# Swapping residues in an antibody against Limnobacter CutA

Target, the divalent-cation tolerance protein CutA from Limnobacter: MSDAEPMDSAAVWLAYTTVGNEADAQTLAHRLVQEQLARCVTLLPGARSVYVWQGQLETTPEVLLMVKCTDAQRHAMKMVWTDLHPYELPELLFVKADDGHAPYLDWIRGV

Starting antibody Fv: VH: DVQLQESGPSLVKPSQTLSLTCSVTGDDILYYSWSWIRKFPGNRLEYMGYVNFLGSASYNPSLKSRISITRDTSKNQYYLDLNSVTTEDTATYYCANSFGKYWGQGTLVTVSA VL: DIVLTQSPATLSVTPGNSVSLSCRASQSEYISVHWYQQKSHESPRLLIKATSTLLSGIPSRFSGSGSGTDFTLSINSVETEDFGMYFCQQGLLTPYTFGGGTKLEIK

This is the structural model for those sequences.
Amino acid sequence: MSDAEPMDSAAVWLAYTTVGNEADAQTLAHRLVQEQLARCVTLLPGARSVYVWQGQLETTPEVLLMVKCTDAQRHAMKMVWTDLHPYELPELLFVKADDGHAPYLDWIRGV
Amino acid sequence: DVQLQESGPSLVKPSQTLSLTCSVTGDDILYYSWSWIRKFPGNRLEYMGYVNFLGSASYNPSLKSRISITRDTSKNQYYLDLNSVTTEDTATYYCANSFGKYWGQGTLVTVSA
Amino acid sequence: DIVLTQSPATLSVTPGNSVSLSCRASQSEYISVHWYQQKSHESPRLLIKATSTLLSGIPSRFSGSGSGTDFTLSINSVETEDFGMYFCQQGLLTPYTFGGGTKLEIK
């Protein structure tokens, strides 16, 4: 699988995903960091997702994960996400960081 | 489909190094983590360690500094080296992806004089 | 290390009956487990990830549940192909660890 866009070694990304409970959130966050798929994961418990599924309006309690990663990690994460995440159709959305505190951005990059 | 195949010796003498190769077909190992797991006589499984998409390894502390897991992405292979083996290292060795979805068939390695 | 204790060590069952296999973790904080089946002369087969998520292609008679330190693999109406070893595994903290296994055998 290839991305037509070239790698950007300076880029820092935020990724967002949700899981259904704290145990899954901790397992996913630990694995992301331990396997170096992410530099940092912030867990926000107490989230609720509202959506229509198969004609029914649902409100689902979840834990929101904000994942901080490099461009290489973003690509690797996309390749493994279905296997890594506990859901069969898992959320993974990326937002590029346009600016930030330079030493923190360097820490994310591993410099 | 992803397939994994272990290869290496079936008999190793005590104090020698056990070296195994896992050949992966059906996917590129560059973007994944890849594991070695062994099963002792008596059905106990031990997670030995993995190598990640950056080529960095993580090892079970019980193997201390005896273990090395490396990869060669140009050959689509990854490797286990276990130094200074004893008869207690006799086991069936498996390669697997780190998510446990794909496993090799396993190779029995006997350590004996 | 997180120790996973599986019980019973051996479970004898008549095909058609239902069973539950237990996996208990030595610590309770945010553990989830994966469940594997291993038949004689075969490699382990992942059945359930993250405590309760059934893998594609695994029969729906298998289910997983649990929280805290206590996890269960349930098999509703055991079939003859289900006999073999079952292992739980934790993937929270390295070293990742397996339980000692439960042998499911014909009664």
């Amino acid at each position: 699988m290839s991305d037509a866009e070239p790698m950007d070694s300076a880029a820092v990304w935020l990724a967002y995903t949700t899981v259904g409970n704290e145990a899954d959130a901790q397992t996913l966050a630990h694995r992301l960091v331990q396997e170096q798929l992410a530099r940092c994961v912030t867990l926000l418990p107490g989230a609720r997702s509202v959506y229509v599924w198969q004609g029914q309006l649902e409100t689902t309690p979840e834990v929101l994960l904000m994942v901080k990663c490099t461009d290489a990690q973003r690509h690797a994460m996309k390749m493994v996400w279905t296997d890594l995440h506990p859901y069969e159709l898992p959320e993974l959305l990326f937002v590029k960081a346009d600016d930030g505190h330079a030493p923190y951005l360097d820490w994310i990059r591993g410099v | 489909d992803v397939q994994l195949q272990e290869s290496g010796p079936s008999l190793v003498k005590p104090s020698q190094t056990l070296s195994l190769t896992c050949s992966v077909t059906g996917d590129d190992i560059l973007y994944y983590s890849w594991s070695w797991i062994r099963k002792f006589p008596g059905n106990r499984l031990e997670y030995m360690g993995y190598v990640n998409f950056l080529g960095s390894a993580s090892y079970n502390p019980s193997l201390k500094s005896r273990i090395s897991i490396t990869r060669d992405t140009s050959k689509n292979q990854y490797y286990l080296d276990l130094n200074s083996v004893t008869t207690e290292d006799t086991a069936t060795y498996y390669c697997a992806n780190s998510f446990g979805k794909y496993w090799g068939q396993g190779t029995l390695v006997t350590v004996s004089a | 290390d997180i120790v996973l204790t599986q019980s019973p060590a051996t479970l004898s069952v008549t095909p058609g009956n239902s069973v539950s296999l237990s996996c208990r973790a030595s610590q309770s904080e945010y553990i989830s487990v994966h469940w594997y089946q291993q038949k004689s002369h075969e490699s382990p087969r992942l059945l359930i990830k993250a405590t309760s998520t059934l893998l594609s292609g695994i029969p729906s008679r298998f289910s997983g549940s649990g929280s805290g330190t206590d996890f269960t693999l349930s098999i509703n109406s055991v079939e003859t192909e289900d006999f073999g070893m079952y292992f739980c595994q934790q993937g929270l903290l390295t070293p990742y660890t397996f339980g000692g296994g439960t042998k499911l055998e014909i009664k």

The site was mostly helical. One stretch of the target, from Glu22 to Leu37, was rich in charged and polar side chains. Another, from Ala72 to Pro86, presented the nonpolar Ala76, Met79, Val80 and Leu84 alongside the acidic Asp83.

All structures and changes in binding described here were computed, and none was checked by experiment. Each step was compared with the template, the best design up to that point. Numbering runs sequentially along each chain, and residues not labelled heavy-chain or light-chain belong to the target.

## Step 1: heavy-chain p.Asn52Lys, light-chain p.Ser32Asn

Heavy-chain p.Asn52Lys with light-chain p.Ser32Asn was predicted to weaken binding greatly, so the template stood. Heavy-chain Asn52 had hydrogen-bonded to the target's Gln36 and Glu35 backbone, and light-chain Ser32 to Thr27. Longer side chains may not have suited these short-range bonds, but the variant had no reliable pose to inspect.

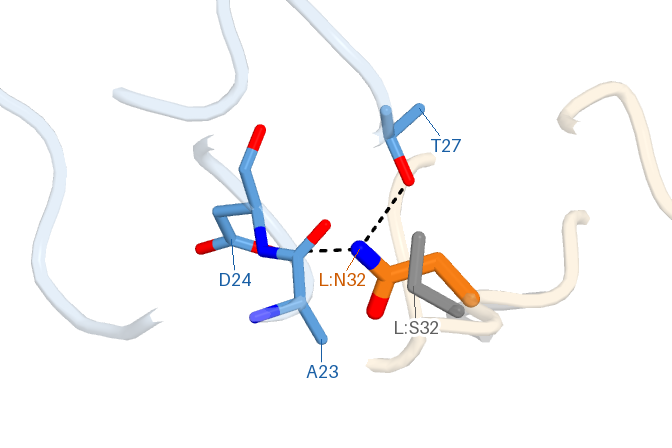
Light-chain p.Ser32Asn near target Ala23, Asp24 and Thr27, with the old side chain gray, the new one orange and target residues blue. The close-ups each come from a single predicted structure, whose polar contacts are dashed; some don't hold up in repeat predictions, and the text doesn't count them.

## Step 2: heavy-chain p.Ser98Leu, light-chain p.Leu92Phe

Combining heavy-chain p.Ser98Leu and light-chain p.Leu92Phe gave what was expected to be a much weaker binder, and both were dropped. Heavy-chain Ser98 had bonded to Arg31 through side chain and backbone. Light-chain Leu92 had rested against Gln26, Thr27 and His30, its backbone bonding to Gln34. Lost polarity or added bulk could have been responsible, though no dependable model emerged.

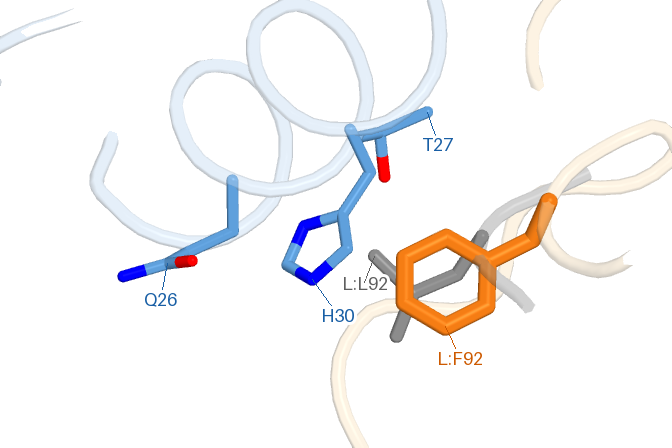
Light-chain p.Leu92Phe beside target Gln26, Thr27 and His30.

## Step 3: heavy-chain p.Ser56Asn, light-chain p.Gly91Val

Heavy-chain p.Ser56Asn plus light-chain p.Gly91Val was predicted to strengthen binding, and the variant became the template. The asparagine kept the serine's hydrogen bond to Gln36. Valine packed against Thr27, which glycine had only grazed, and light-chain Tyr96 now met Arg31. Fuller packing may have outweighed the side-chain bonds lost from heavy-chain Ser98 to Arg31 and light-chain Thr94 to Gln34, although neither swap was tested alone.

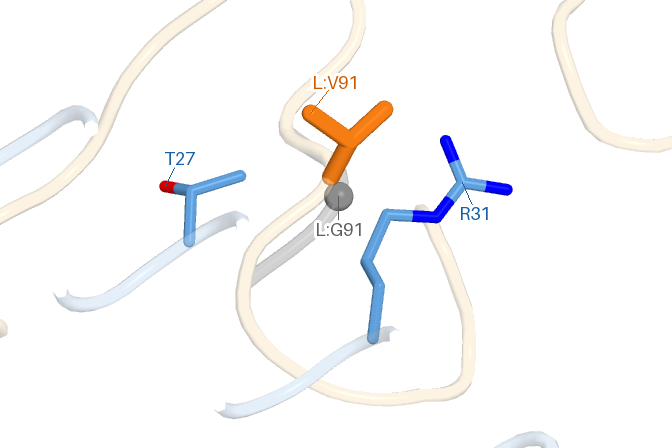
Light-chain p.Gly91Val with target Thr27 and Arg31.

## Step 4: heavy-chain p.Tyr32Trp, light-chain p.Tyr96Gln

With heavy-chain p.Tyr32Trp and light-chain p.Tyr96Gln, predicted binding weakened sharply, and the template was retained. Heavy-chain Tyr32 had leaned on Val80 and bonded to the Met79 backbone, while light-chain Tyr96 had lain against Arg31 and bonded to Glu35. Tryptophan lacks the hydroxyl and glutamine the ring, but without a trustworthy pose the cause stayed open.

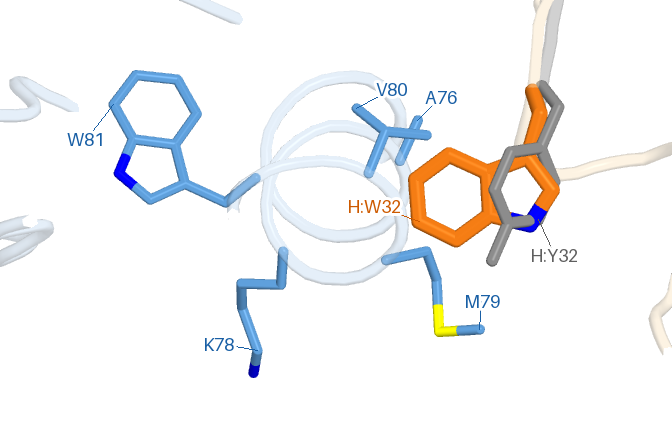
Heavy-chain p.Tyr32Trp, overlaid on the template's pose, near target Met79, Val80 and Trp81.

## Step 5: light-chain p.Val91Asn and p.Tyr96Phe

Light-chain p.Val91Asn and p.Tyr96Phe left predicted binding about the same and were not adopted. Asparagine preserved the packing on Thr27 and added a hydrogen bond to Arg31. Phenylalanine stayed against Arg31 but, having no hydroxyl, gave up the bond to Glu35. The gain and loss may have cancelled, or both may have been minor.

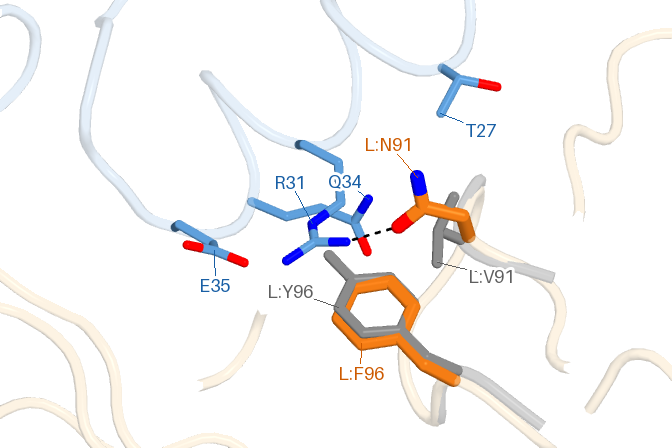
Light-chain p.Val91Asn and p.Tyr96Phe among target Thr27, Arg31, Gln34 and Glu35.

## Step 6: heavy-chain p.Tyr50Ala, light-chain p.Ser32Tyr

Heavy-chain p.Tyr50Ala and light-chain p.Ser32Tyr were predicted to weaken binding severely and were discarded. Heavy-chain Tyr50 had covered Glu35 and bonded to the Gln34 backbone, a reach alanine lacks. Light-chain Ser32 had sat against Thr27 and bonded to Asp24, possibly leaving little room for a ring. The variant could not be placed with any certainty.

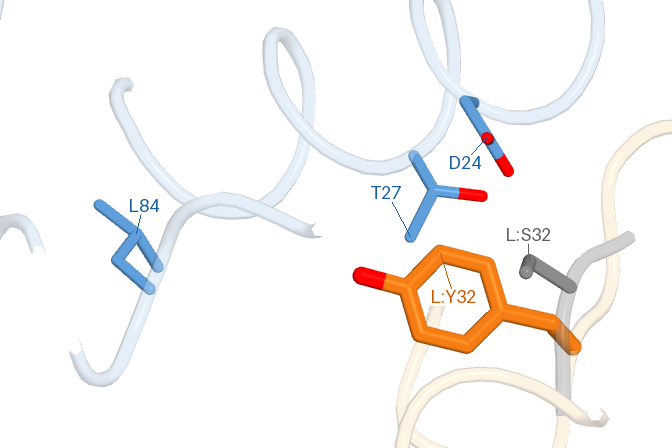
Light-chain p.Ser32Tyr near target Asp24, Thr27 and Leu84.

## Step 7: light-chain p.Ile31Met and p.Thr94Lys

The variant carrying light-chain p.Ile31Met and p.Thr94Lys was expected to be a weaker binder and was set aside. Isoleucine had skimmed Ala23 and Thr27, and methionine brushed only Ala23. Lysine lay against Gln34 without the threonine's backbone hydrogen bond. Light-chain Tyr30 also lost its Ala23 packing and its backbone bond to Thr27, suggesting a disturbed loop, and heavy-chain Tyr31 left Ala76.

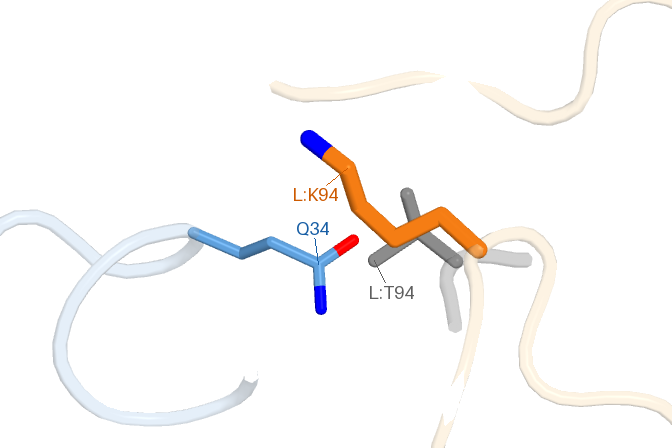
Light-chain p.Thr94Lys beside target Gln34.

## Step 8: heavy-chain p.Asn97Gln, light-chain p.Thr94Phe

Heavy-chain p.Asn97Gln with light-chain p.Thr94Phe made little predicted difference to binding, so the template remained. Either heavy-chain amide only grazed Asp83. The backbone bonds from light-chain positions 92 and 94 to Gln34 disappeared, as did those linking light-chain Tyr30 to Thr27 and light-chain Tyr96 to Glu35. Phenylalanine's packing on Gln34, and a new bond to that residue from heavy-chain Tyr50, perhaps compensated.

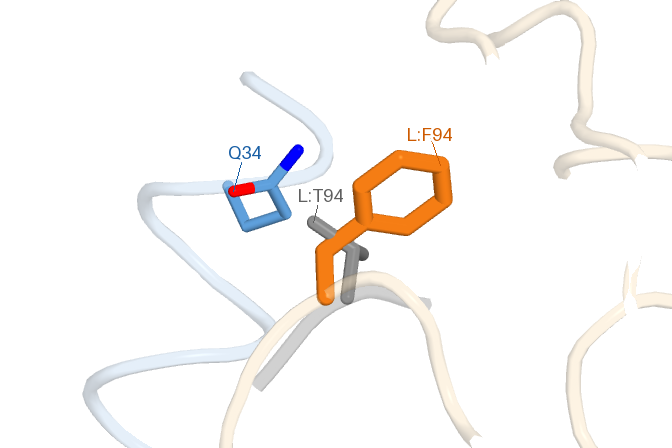
Light-chain p.Thr94Phe beside target Gln34.

## Step 9: heavy-chain p.Tyr50His and p.Phe99Gln

Heavy-chain p.Tyr50His and p.Phe99Gln were predicted to weaken binding substantially, and neither was kept. Histidine touched and bonded to Glu35 but lost the tyrosine's bond to the Gln34 backbone. Phenylalanine had nestled among Arg31, Val80, Asp83 and Leu84, whereas glutamine only bonded to the Asp83 backbone. The pose shifted, taking heavy-chain Tyr31 off Ala76 and heavy-chain Tyr32 off Val80. New hydrogen bonds apparently could not replace buried nonpolar surface.

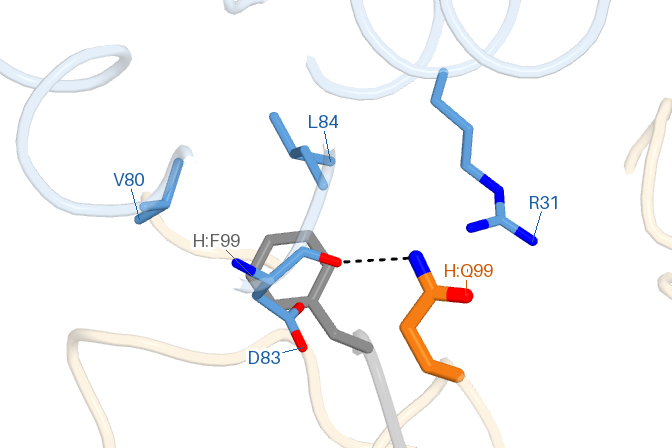
Heavy-chain p.Phe99Gln among target Arg31, Val80, Asp83 and Leu84.

## Step 10: heavy-chain p.Leu54Ile and p.Phe99Leu

A weaker binder was expected from heavy-chain p.Leu54Ile with p.Phe99Leu, leaving the template in place. Isoleucine met Gln36 as its predecessor had. The new leucine held Asp83 and Leu84 but no longer reached Arg31 or Val80. That shrunken footprint was the likelier cause, suggesting that this pocket needed more than hydrophobicity alone.

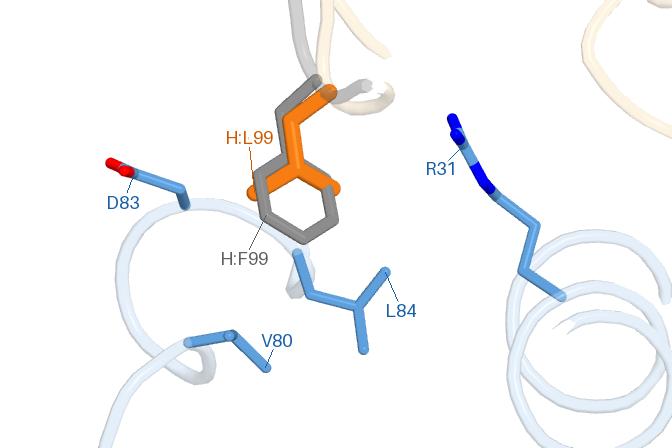
Heavy-chain p.Phe99Leu among target Arg31, Val80, Asp83 and Leu84.

## Step 11: heavy-chain p.Phe99Leu, light-chain p.Tyr96Lys

Heavy-chain p.Phe99Leu, now paired with light-chain p.Tyr96Lys, was predicted to weaken binding drastically and was again dropped. No credible pose was found. Both rings that had flanked Arg31 were gone, and lysine could have brought a positive charge near that arginine. The steeper decline than in step 10 pointed toward the lysine, at least in this combination.

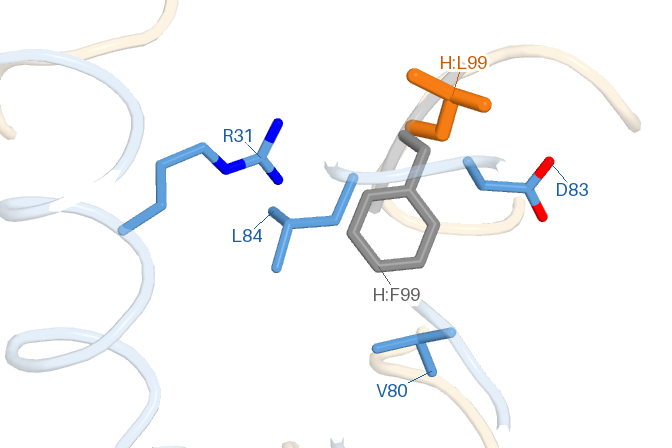
Heavy-chain p.Phe99Leu, overlaid on the template's pose, with target Arg31, Val80, Asp83 and Leu84.

## Step 12: heavy-chain p.Ser98Asn and p.Phe99Tyr

Heavy-chain p.Ser98Asn and p.Phe99Tyr produced what was expected to be a stronger binder, which became the template. Asparagine retained the backbone bond to Arg31 and bonded to Glu35, while heavy-chain Ser33 lost its own bond there. Tyrosine kept a ring against Val80, Asp83 and Leu84, though not Arg31. With contacts mostly traded, the source of the gain was unclear.

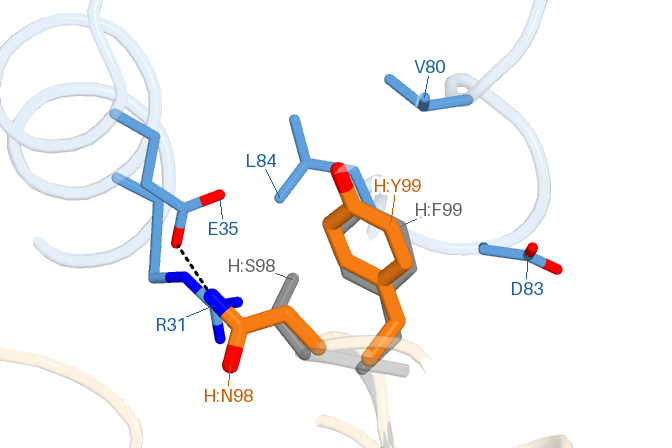
Heavy-chain p.Ser98Asn and p.Phe99Tyr with target Arg31, Glu35, Val80, Asp83 and Leu84.

## Step 13: light-chain p.Thr53Val and p.Val91Gln

Light-chain p.Thr53Val with p.Val91Gln was predicted to strengthen binding, and both were carried forward. Threonine had bonded to the Pro86 backbone and touched Glu88; its nonpolar replacement packed on the proline. The outgoing valine had by now only skimmed Thr27 and Arg31, whereas glutamine hydrogen-bonded to Arg31. Heavy-chain Tyr99 also settled against Arg31 and light-chain Tyr96 against Glu35, although light-chain Leu92 left Thr27. Closer enclosure of the arginine may have helped, but neither swap could be credited alone.

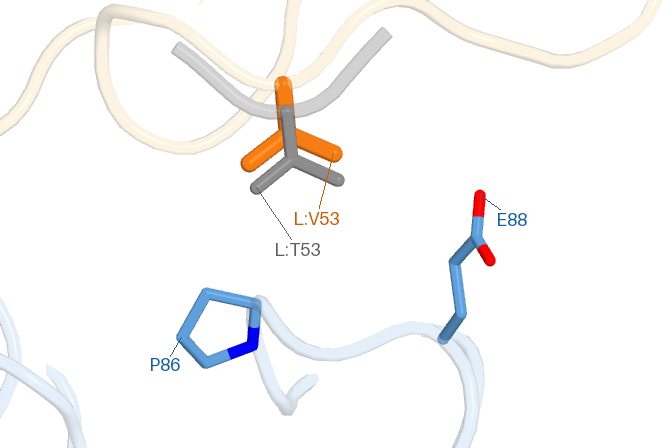
Light-chain p.Thr53Val beside target Pro86 and Glu88.

## Step 14: heavy-chain p.Asn97Phe and p.Tyr99Trp

Heavy-chain p.Asn97Phe and p.Tyr99Trp were predicted to weaken binding markedly, so the template held. Phenylalanine pressed against Asp83, which asparagine had scarcely reached. Tryptophan kept Arg31, Val80 and Leu84 but left Asp83, touching Leu37 and bonding to Glu35 instead. The broader contacts did not explain the outcome; crowding, or covering a carboxylate with a nonpolar ring, might have been costly.

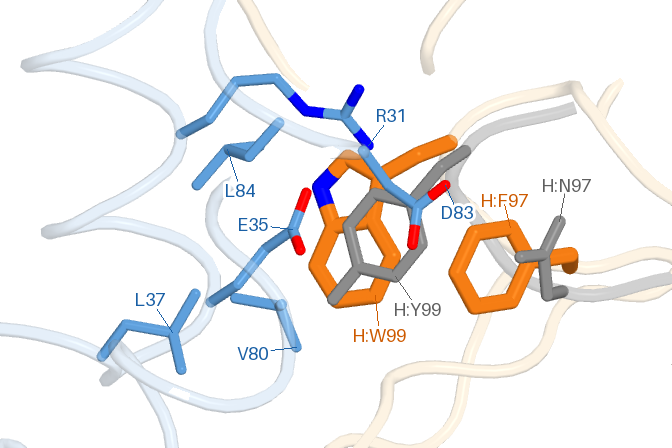
Heavy-chain p.Asn97Phe and p.Tyr99Trp with target Arg31, Glu35, Leu37, Val80, Asp83 and Leu84.

## Step 15: light-chain p.Ile31Ser and p.Thr94Leu

Predicted binding weakened with light-chain p.Ile31Ser and p.Thr94Leu, and neither was retained. Serine brushed Ala23 but lost the isoleucine's faint touch on Thr27, and leucine hardly met Gln34. Light-chain positions 92 and 94 lost their backbone bonds to Gln34, while light-chain Tyr30 and Ser32 let go of Thr27. New heavy-chain bonds to Gln34 and Glu35 seemingly fell short of compensating.

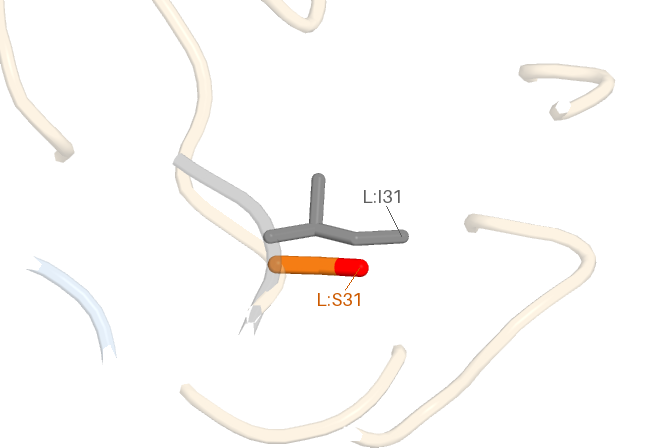
Light-chain p.Ile31Ser, with no target residue close enough to be drawn.

## Step 16: light-chain p.Leu92Phe and p.Thr94Leu

Light-chain p.Leu92Phe together with p.Thr94Leu was expected to yield a weaker binder, and the template stayed. Phenylalanine added Thr27 to the packing on Gln26 and His30, but both swapped positions lost their backbone bonds to Gln34. Light-chain Tyr96 left Glu35 and light-chain Ser32 left Thr27. Because step 15 shared the incoming leucine and its feeble contact with Gln34, that swap was a plausible common cause.

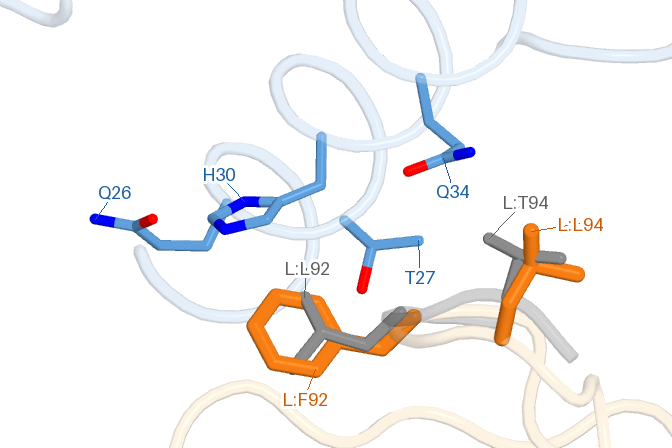
Light-chain p.Leu92Phe and p.Thr94Leu along target Gln26, Thr27, His30 and Gln34.

## Step 17: light-chain p.Tyr30Arg and p.Gln91Trp

Light-chain p.Tyr30Arg and p.Gln91Trp were predicted to leave binding essentially unchanged and were not taken up. Arginine formed a salt bridge with Glu22 and stayed on Ala23, but gave up the tyrosine's Gln26 packing and backbone bond to Thr27. Tryptophan lay against Arg31 where glutamine had hydrogen-bonded, and light-chain Val53 slipped off Pro86. These exchanges may have balanced, since exposed salt bridges often add little.

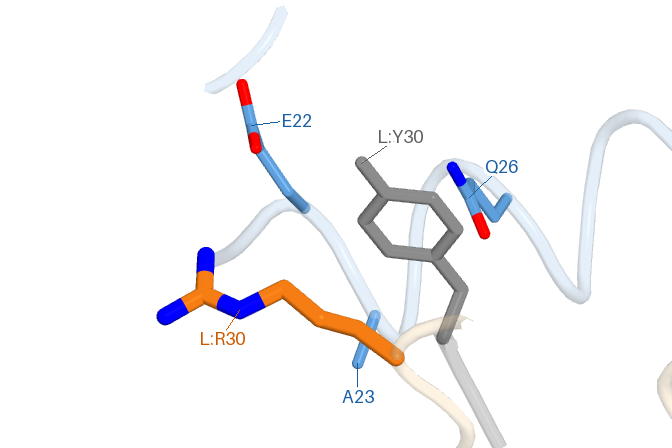
Light-chain p.Tyr30Arg near target Glu22, Ala23 and Gln26.

## The resulting design

The best design came from step 13 and was expected to be a far stronger binder than the starting antibody, with a confidently modelled interface. It carried heavy-chain p.Ser56Asn, p.Ser98Asn and p.Phe99Tyr, plus light-chain p.Thr53Val and p.Gly91Gln, the last by way of valine.

Final sequences: VH: DVQLQESGPSLVKPSQTLSLTCSVTGDDILYYSWSWIRKFPGNRLEYMGYVNFLGNASYNPSLKSRISITRDTSKNQYYLDLNSVTTEDTATYYCANNYGKYWGQGTLVTVSA VL: DIVLTQSPATLSVTPGNSVSLSCRASQSEYISVHWYQQKSHESPRLLIKATSVLLSGIPSRFSGSGSGTDFTLSINSVETEDFGMYFCQQQLLTPYTFGGGTKLEIK

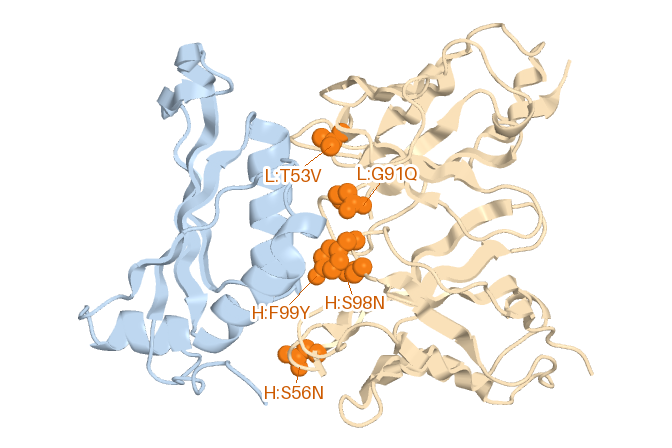
The whole final complex, with the target pale blue, the binder pale orange and side chains that differ from the start as orange spheres.

## What the predictions favored against CutA

Since swaps came in pairs, these preferences remained inferences. The predictions favored phenylalanine or tyrosine at heavy-chain 99, spanning Arg31, Val80, Asp83 and Leu84; variants with leucine, glutamine or tryptophan there all fared worse. Heavy-chain Tyr31, Tyr32 and Phe53 covered the neighboring nonpolar surface around Ala76 and Met79.

Around Arg31, they favored an aromatic ring at light-chain 96 and a small polar residue at heavy-chain 98. Light-chain 91 accepted varied side chains, with glutamine supplying a hydrogen bond in the best design.

The stretch from Gln34 to Gln36 was served by neutral hydrogen-bonding partners: heavy-chain Tyr50, Asn52 and Asn56, and the backbone of light-chain Leu92 and Thr94. At the edges, light-chain Tyr30 met the helix near Ala23, and light-chain Lys49 and Val53 met Pro86.

The predictions argued against enlarging light-chain Ser32, replacing light-chain Ile31, removing the rings beside Arg31, shortening heavy-chain Tyr50, or putting leucine or lysine at light-chain 94. Above all, they favored well-fitted aromatic packing over extra bulk or hydrogen bonds gained at its expense.